# Nanobody substitutions against a BrnT family toxin

The target was a BrnT family toxin from a Deltaproteobacteria bacterium.

Target sequence: MRFRELEAEWDDDNIEHIARHGVTPEEVEEIVYEDCYPSWIVRGRRRGIKETRWTVFGQTCAGRYLIAVIAPYTQRGVWRAVTARDMEHHTRRRYQQWRRS

Starting nanobody, numbered sequentially rather than by an antibody scheme: QVQLQESGGGLEQPGGSLRLSCATSGVSDDVLFIGWYRQAPGKQRELVATFFGGIIIDYADFVEGRFTISRDNAKNTVYLQMNGLRPEDTAVYYCHALLLDDETDELKDYWGQGTQVTVSS

Computed backbone of the complex, before any changes:
């Protein structure tokens, strides 16, 4: 579990950003911390001096399939959501196949 | 900024081969998916092959080992080698990328214009 030692950092900006897709902070935390189902976590490539971004494919405890992009700030002990939205049909199928294997 | 341009489509006989190319520009190193979809008349657009996370390759079941996706990062080009072509492969083939747009912090899908593949019956 790569992010369990980091705390989620929420402010009005990132809460409102994910709310555009009907996603709540709790839902993002559920997939990042793998509360109910395992998540497929993919490290992004480095881009200049920006923090590394991670993509999380996961299912919430209520059964919703989400894709989220997060950024860890390890010196501050936190991670921040960059965006989150529902998985499209093909992505959901691929995640389900990954989870069974 | 992001541009995807397909080429290499055409008319083939059953059992023939085609190689599709997708020239990419403006695609960052953070690309999450890059690959190929197709759409036949009256059908929904469907995945053919894609790279996940830059390294994991996924093929649709109907490919049945006949197609091979590859990429040349020095040329910013993604390829689809199509062998053993069947009439059922007749479709417009689209290059597709999913990446995070740094200006909006939104995940965005990008599509090329498409290239027609026709396999005679």
């Amino acid at each position: 579990m790569r992010f369990r030692e980091l705390e989620a950092e929420w402010d009005d900006d990132n809460i409102e950003h994910i709310a555009r897709h009907g996603v709540t902070p709790e839902e993002v935390e559920e997939i990042v911390y793998e509360d109910c189902y395992p998540s497929w976590i993919v490290r992004g490539r480095r881009r200049g001096i920006k923090e590394t971004r991670w993509t999380v494919f996961g299912q919430t405890c209520a059964g919703r399939y989400l894709i989220a992009v997060i950024a860890p700030y390890t010196q501050r002990g936190v991670w921040r959501a960059v965006t989150a939205r529902d998985m499209e049909h093909h992505t959901r199928r691929r995640y389900q196949q990954w989870r069974r294997s | 900024q992001v541009q995807l341009q397909e080429s290499g489509g055409g008319l083939e006989q059953p059992g023939g081969s085609l190689r599709l190319s997708c020239a990419t520009s403006g695609v960052s190193d953070d690309v999450l998916f890059i690959g190929w979809y197709r759409q036949a008349p009256g059908k929904q657009r469907e995945l053919v092959a894609t790279f996940f996370g830059g390294i994991i390759i996924d093929y649709a079941d109907f490919v049945e080992g006949r197609f091979t996706i590859s990429r040349d990062n020095a040329k910013n080009t993604v390829y689809l080698q199509m062998n053993g072509l069947r009439p059922e492969d007749t479709a417009v083939y689209y290059c597709h990328a999913l990446l995070l747009d740094d200006e909006t912090d939104e995940l965005k899908d990008y599509w090329g214009q498409g290239t027609q593949v026709t396999v005679s019956s």

Nothing was measured in the lab: every structure and every effect described here was a computational prediction.

## Combinations across the binding loops

Step 1 combined D30N and L32E in CDR1 with L107V in CDR3, giving a poorer predicted binder than the starting design, which remained the template (the best design so far). Binder D30 had hydrogen-bonded to the backbone of target R45, whereas asparagine only grazed that loop. Glutamate at 32 still lay against target T55 and added a hydrogen bond to it. Binder L107 had rested on target I67, V69 and T83; the shorter valine kept I67 and a backbone hydrogen bond to target R85, against which it also packed, but lost V69 and T83. No single substitution could be blamed.

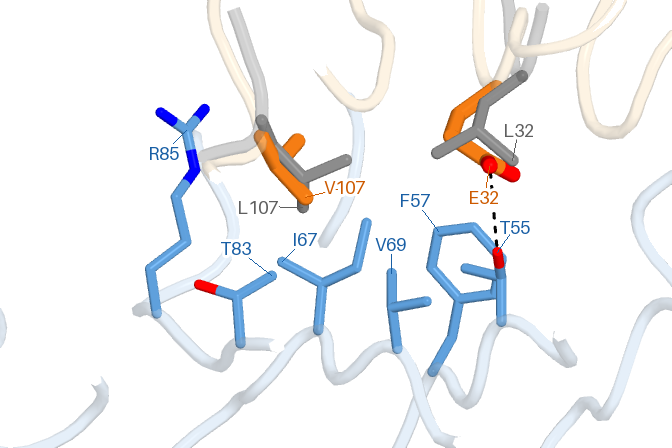
L107V and L32E near target T55, I67, V69, T83 and R85, with old side chains in gray, new ones in orange and target residues in blue. In every panel, a dashed line is a polar contact in that particular model; the text goes by what most predictions agree on, which may be fewer bonds.

Step 2 made F33L in CDR1, D58Q in CDR2 and L100P in CDR3, a set predicted to be very harmful. In the template, binder F33 lay against target F57, binder D58 formed a salt bridge with target R94, and binder L100 contacted target R53 and V82. The variant could not be placed reliably on the target. Losing an aromatic ring, losing a charge and constraining the backbone with proline were all possible causes.

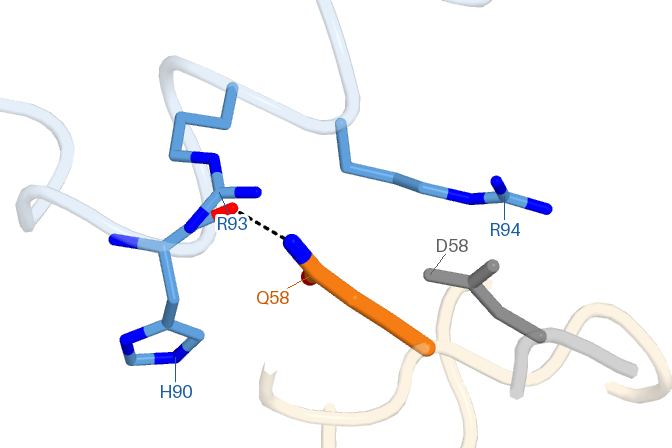
D58Q beside target H90, R93 and R94.

Step 3, with D29S in CDR1 and D105N and L107G in CDR3, was expected to be a far weaker binder. Binder D29 had paired with target R45, while D105 had touched target V82 and hydrogen-bonded through its backbone to target H17 and T83. The substitutions removed two negative charges facing an arginine-rich surface, along with the whole L107 side chain. No dependable binding arrangement emerged, and their separate effects stayed unknown.

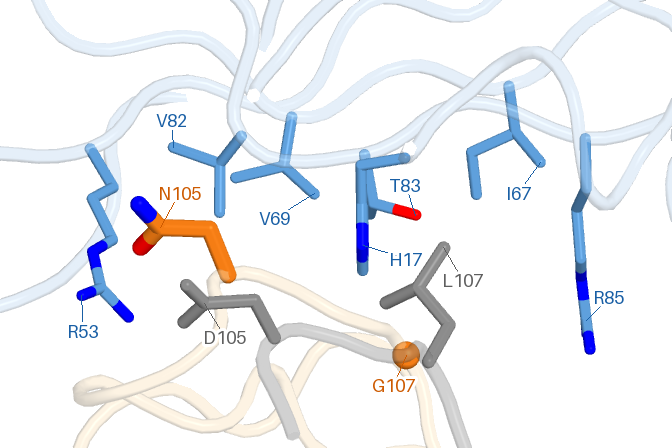
D105N and L107G, with the variant laid onto the earlier design's pose, near target H17, R53, I67, V69, V82, T83 and R85.

## CDR1 and the target's strands

In step 4, L32Y was predicted to be deleterious. Leucine had sat against target T55, on a strand; tyrosine kept that contact and also reached target G44. Elsewhere, CDR3 gained salt bridges to target K50 and R53, but binder D58 no longer nestled against target R94. The larger ring may have shifted the nanobody's fit, at a cost the added contacts did not repay.

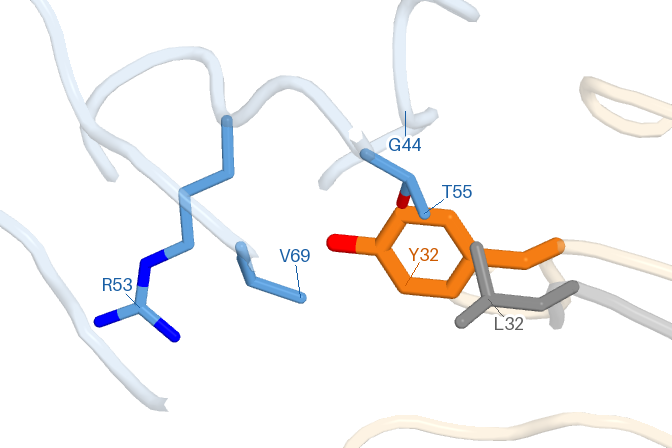
L32Y among target G44, R53, T55 and V69.

Step 5 tried F33K, which was predicted to be neutral and was not kept. Phenylalanine had leaned on target F57, whereas lysine only brushed target H90 and T91. Binder D30 gained a salt bridge to target R46, but the bridges from binder D58 to target R94 and from binder D109 to target R85 disappeared. Gains and losses seemed to cancel.

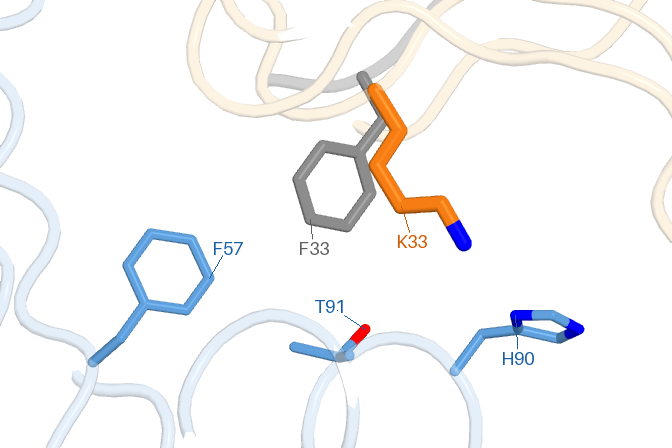
F33K near target F57, H90 and T91.

## CDR3 near target R53

L100A, in step 6, gave a much poorer predicted binder. Leucine had filled space against target R53 and V82, and alanine made no lasting contact. The salt bridge from binder D102 to target R53 also went, as did hydrogen bonds from binder D105 to target H17 and from binder E106 to target T83. The leucine's nonpolar bulk probably helped hold the neighboring stretch of CDR3 in place.

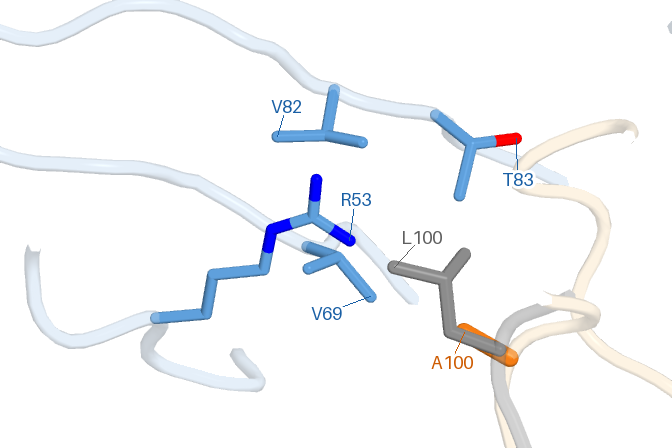
L100A near target R53, V69, V82 and T83.

Step 7 introduced D102E, predicted to be harmless but no improvement, so the template stayed. The longer acid exchanged a salt bridge with target R53 for one with target R46. With several basic residues nearby, either acid could apparently find a partner.

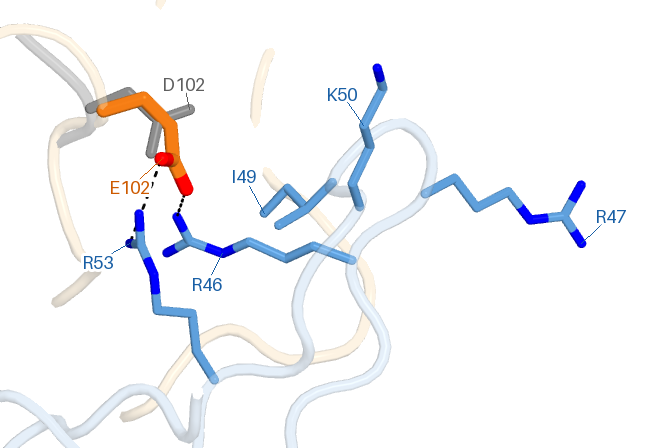
D102E beside target R46, R47, K50 and R53.

## CDR2 near target W40 and V42

In step 8, G53L was predicted to be helpful, and the variant became the template. Glycine at this CDR2 position had scarcely reached target V42, on a strand, whereas leucine packed against it. Covering that nonpolar surface was a likely source of the gain. The interface also adjusted: binder F33 traded target F57 for H90, and binder D105 gained a salt bridge to target R53 while losing its backbone hydrogen bond to target T83.

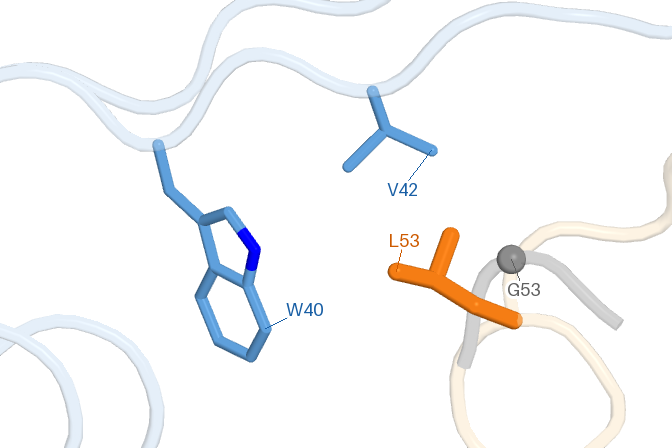
G53L beside target W40 and V42.

## Polar contacts of CDR1 and CDR3

Step 9 tested D30N alone, and it was expected to be a weaker binder than the new template. There, aspartate lay against target R45 and formed a salt bridge with target R47. Asparagine, similar in size but uncharged, merely skimmed target G44 and R45. This suggested that the negative charge held CDR1 against the basic loop.

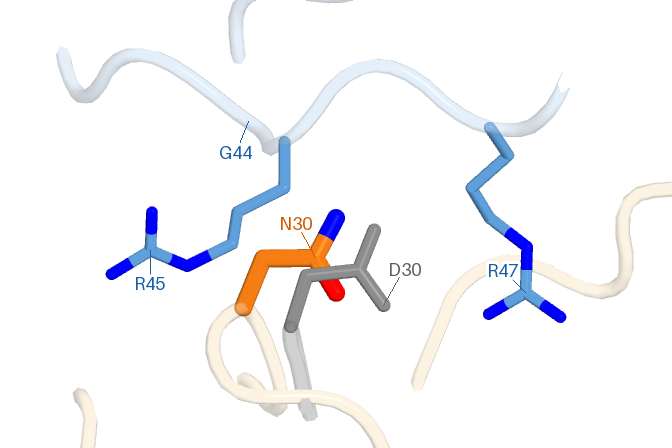
D30N near target G44, R45 and R47.

Step 10 made L32Q, which was predicted to be strongly deleterious. Glutamine replaced leucine's packing against target T55 with a hydrogen bond to it. Together with the tyrosine result, this pointed to a preference for a medium-sized nonpolar side chain, although the contacts alone did not explain so large a loss.

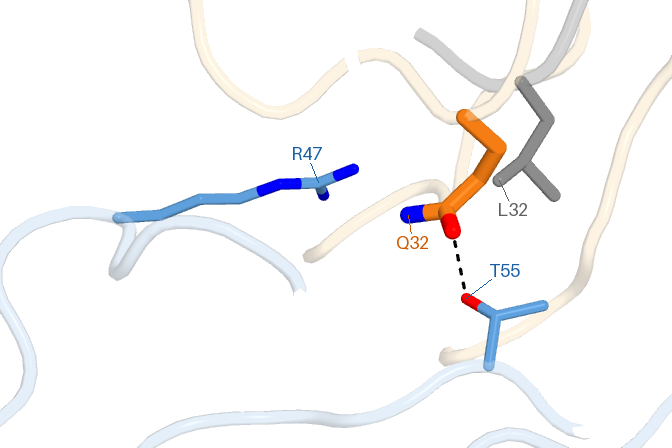
L32Q near target R47 and T55.

D105H, in step 11, was predicted to be harmful. Histidine preserved the backbone hydrogen bond to target H17 and the contact with target V82, and restored the backbone bond to target T83. However, it lost aspartate's salt bridge to target R53, and contacts shifted around the target's R45 loop. The missing charge was a plausible cause, since backbone bonds do not require a particular side chain.

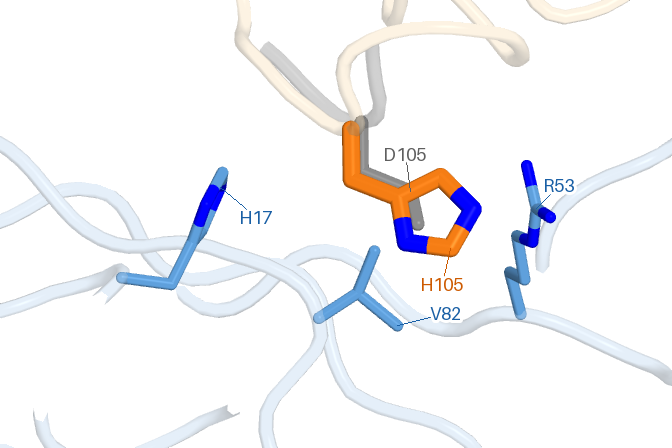
D105H near target H17, R53 and V82.

For step 12, D29E was predicted to be neutral, and it was left out. Aspartate had rested against target R45, while the longer glutamate formed a salt bridge with it. Such a pair may add little when water competes for both charges.

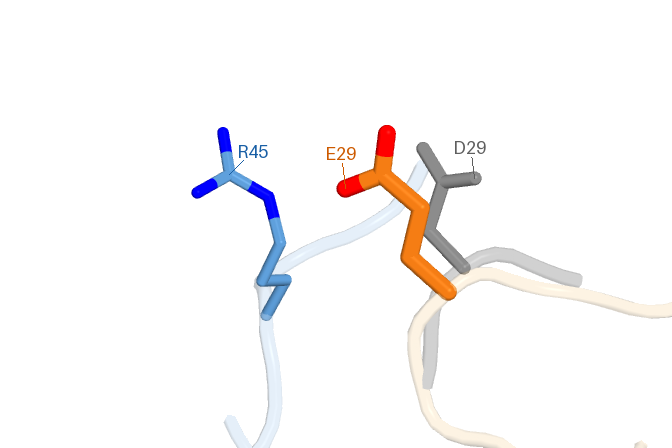
D29E beside target R45.

## The target's R85 to R94 region

Step 13 returned to F33K, now on the template carrying G53L, and gave a far better predicted binder that became the template. Phenylalanine had lain against target H90 and T91. Lysine stayed against H90, hydrogen-bonded to it and formed a salt bridge with target E88. Meanwhile, binder F52 gained contacts with target H90 and T91, and binder L53 settled onto target F57.

The same substitution had been predicted to be neutral in step 5, and the two templates differed only at position 53. Leucine there probably covered the nonpolar surface that F33 had once contacted, letting a polar residue at 33 pay off.

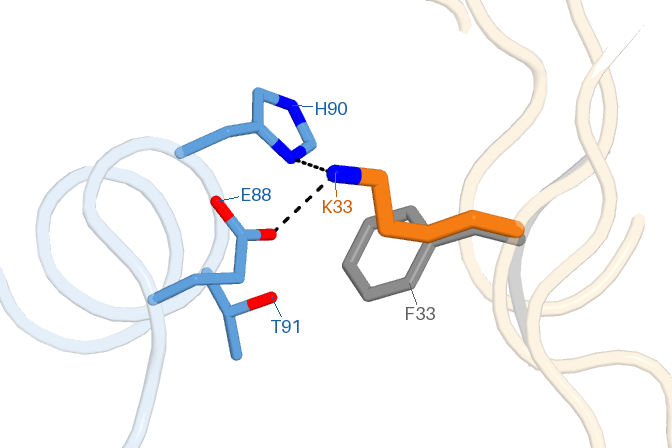
F33K near target E88, H90 and T91.

Step 14 combined L98F, T104E and D109N in CDR3. The set was predicted to be beneficial, and all three were carried into the template. Leucine at 98 had only grazed target R85, while phenylalanine packed against target I67. Position 104 remained at the fringe of target H17. At 109, a salt bridge to target R85 gave way to a hydrogen bond with target E88, an acid that aspartate could have repelled. Both added packing and reduced repulsion were plausible, but neither was tested alone.

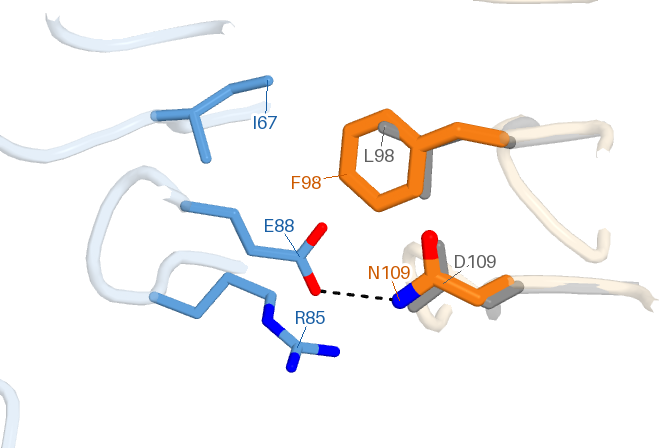
D109N and L98F near target I67, R85 and E88.

## Target R45, R53 and H17

Step 15 brought together D30Y, D105Y and N109A, and the variant was expected to bind far more weakly. Tyrosine at 30 gave up aspartate's contacts with target R45, instead lying against target G44, R53 and V69 and hydrogen-bonding to target T55. Tyrosine at 105 touched target R53 but could not form the salt bridge. Alanine at 109 lost the hydrogen bond to target E88, and binder L100 lost contact with target V69. The result fitted the earlier costs of removing the acids at 30 and 105, though the blame could not be divided.

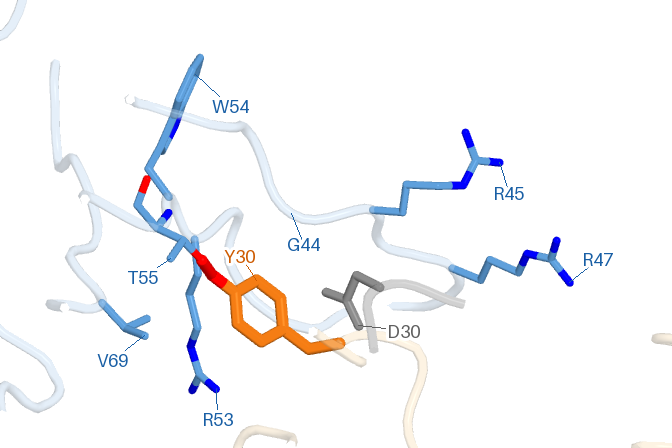
D30Y among target G44, R45, R53, T55 and V69.

In step 16, E104H was predicted to be harmless, with no gain, and was not adopted. Histidine, like glutamate, hardly reached target H17, which probably left the side chain little influence.

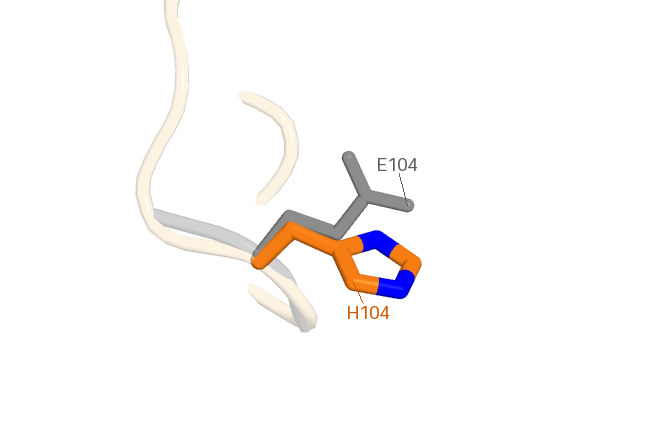
E104H, with no target residue close enough to be drawn.

## The whole interface

The best design came from step 14 and carried F33K, G53L, L98F, T104E and D109N. It was a far better predicted binder than the start, with a confidently modelled interface.

Final sequence: QVQLQESGGGLEQPGGSLRLSCATSGVSDDVLKIGWYRQAPGKQRELVATFFLGIIIDYADFVEGRFTISRDNAKNTVYLQMNGLRPEDTAVYYCHAFLLDDEEDELKNYWGQGTQVTVSS

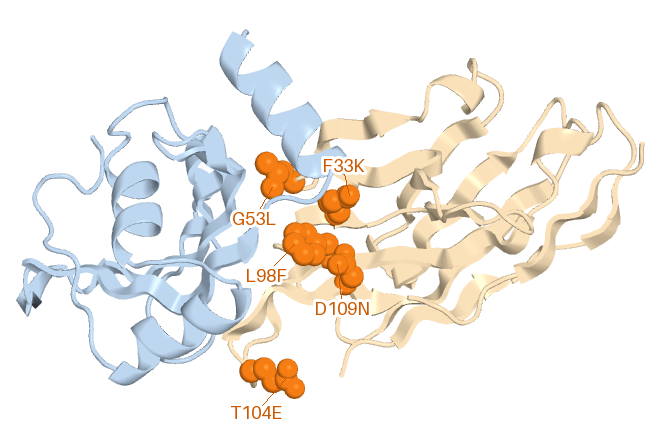
The final complex, with the target in pale blue, the binder in pale orange and side chains that differ from the start as orange spheres.

The predictions favored nonpolar side chains against the target's strands: binder L32 on target T55, binder F52 and L53 on target W40 and F57, and binder L100 between target V69 and R53. Binder F98 and L107 covered target I67, though substitutions at these positions were tested only in combinations.

Around this core, they favored acids facing the target's basic loop residues, especially binder D30 near target R45 and binder D105 at target R53. Either acid served at binder positions 29 and 102, and position 104 appeared tolerant. Binder D58 paired with target R94, and binder E106, never varied, engaged target H17, R20, H21 and T83.

Near target E88 and H90, the favored residues were polar and not acidic: binder K33, provided L53 was present, and, less certainly, binder N109. K33 retained its hydrogen bond to H90 in the final model, but not its salt bridge to E88.

The predictions argued against shrinking binder L100, placing glutamine or tyrosine at 32, and removing the negative charge at 30 or 105. They also favored judging each substitution on its own template, since extra contacts did not always help and a neighboring residue could change the outcome.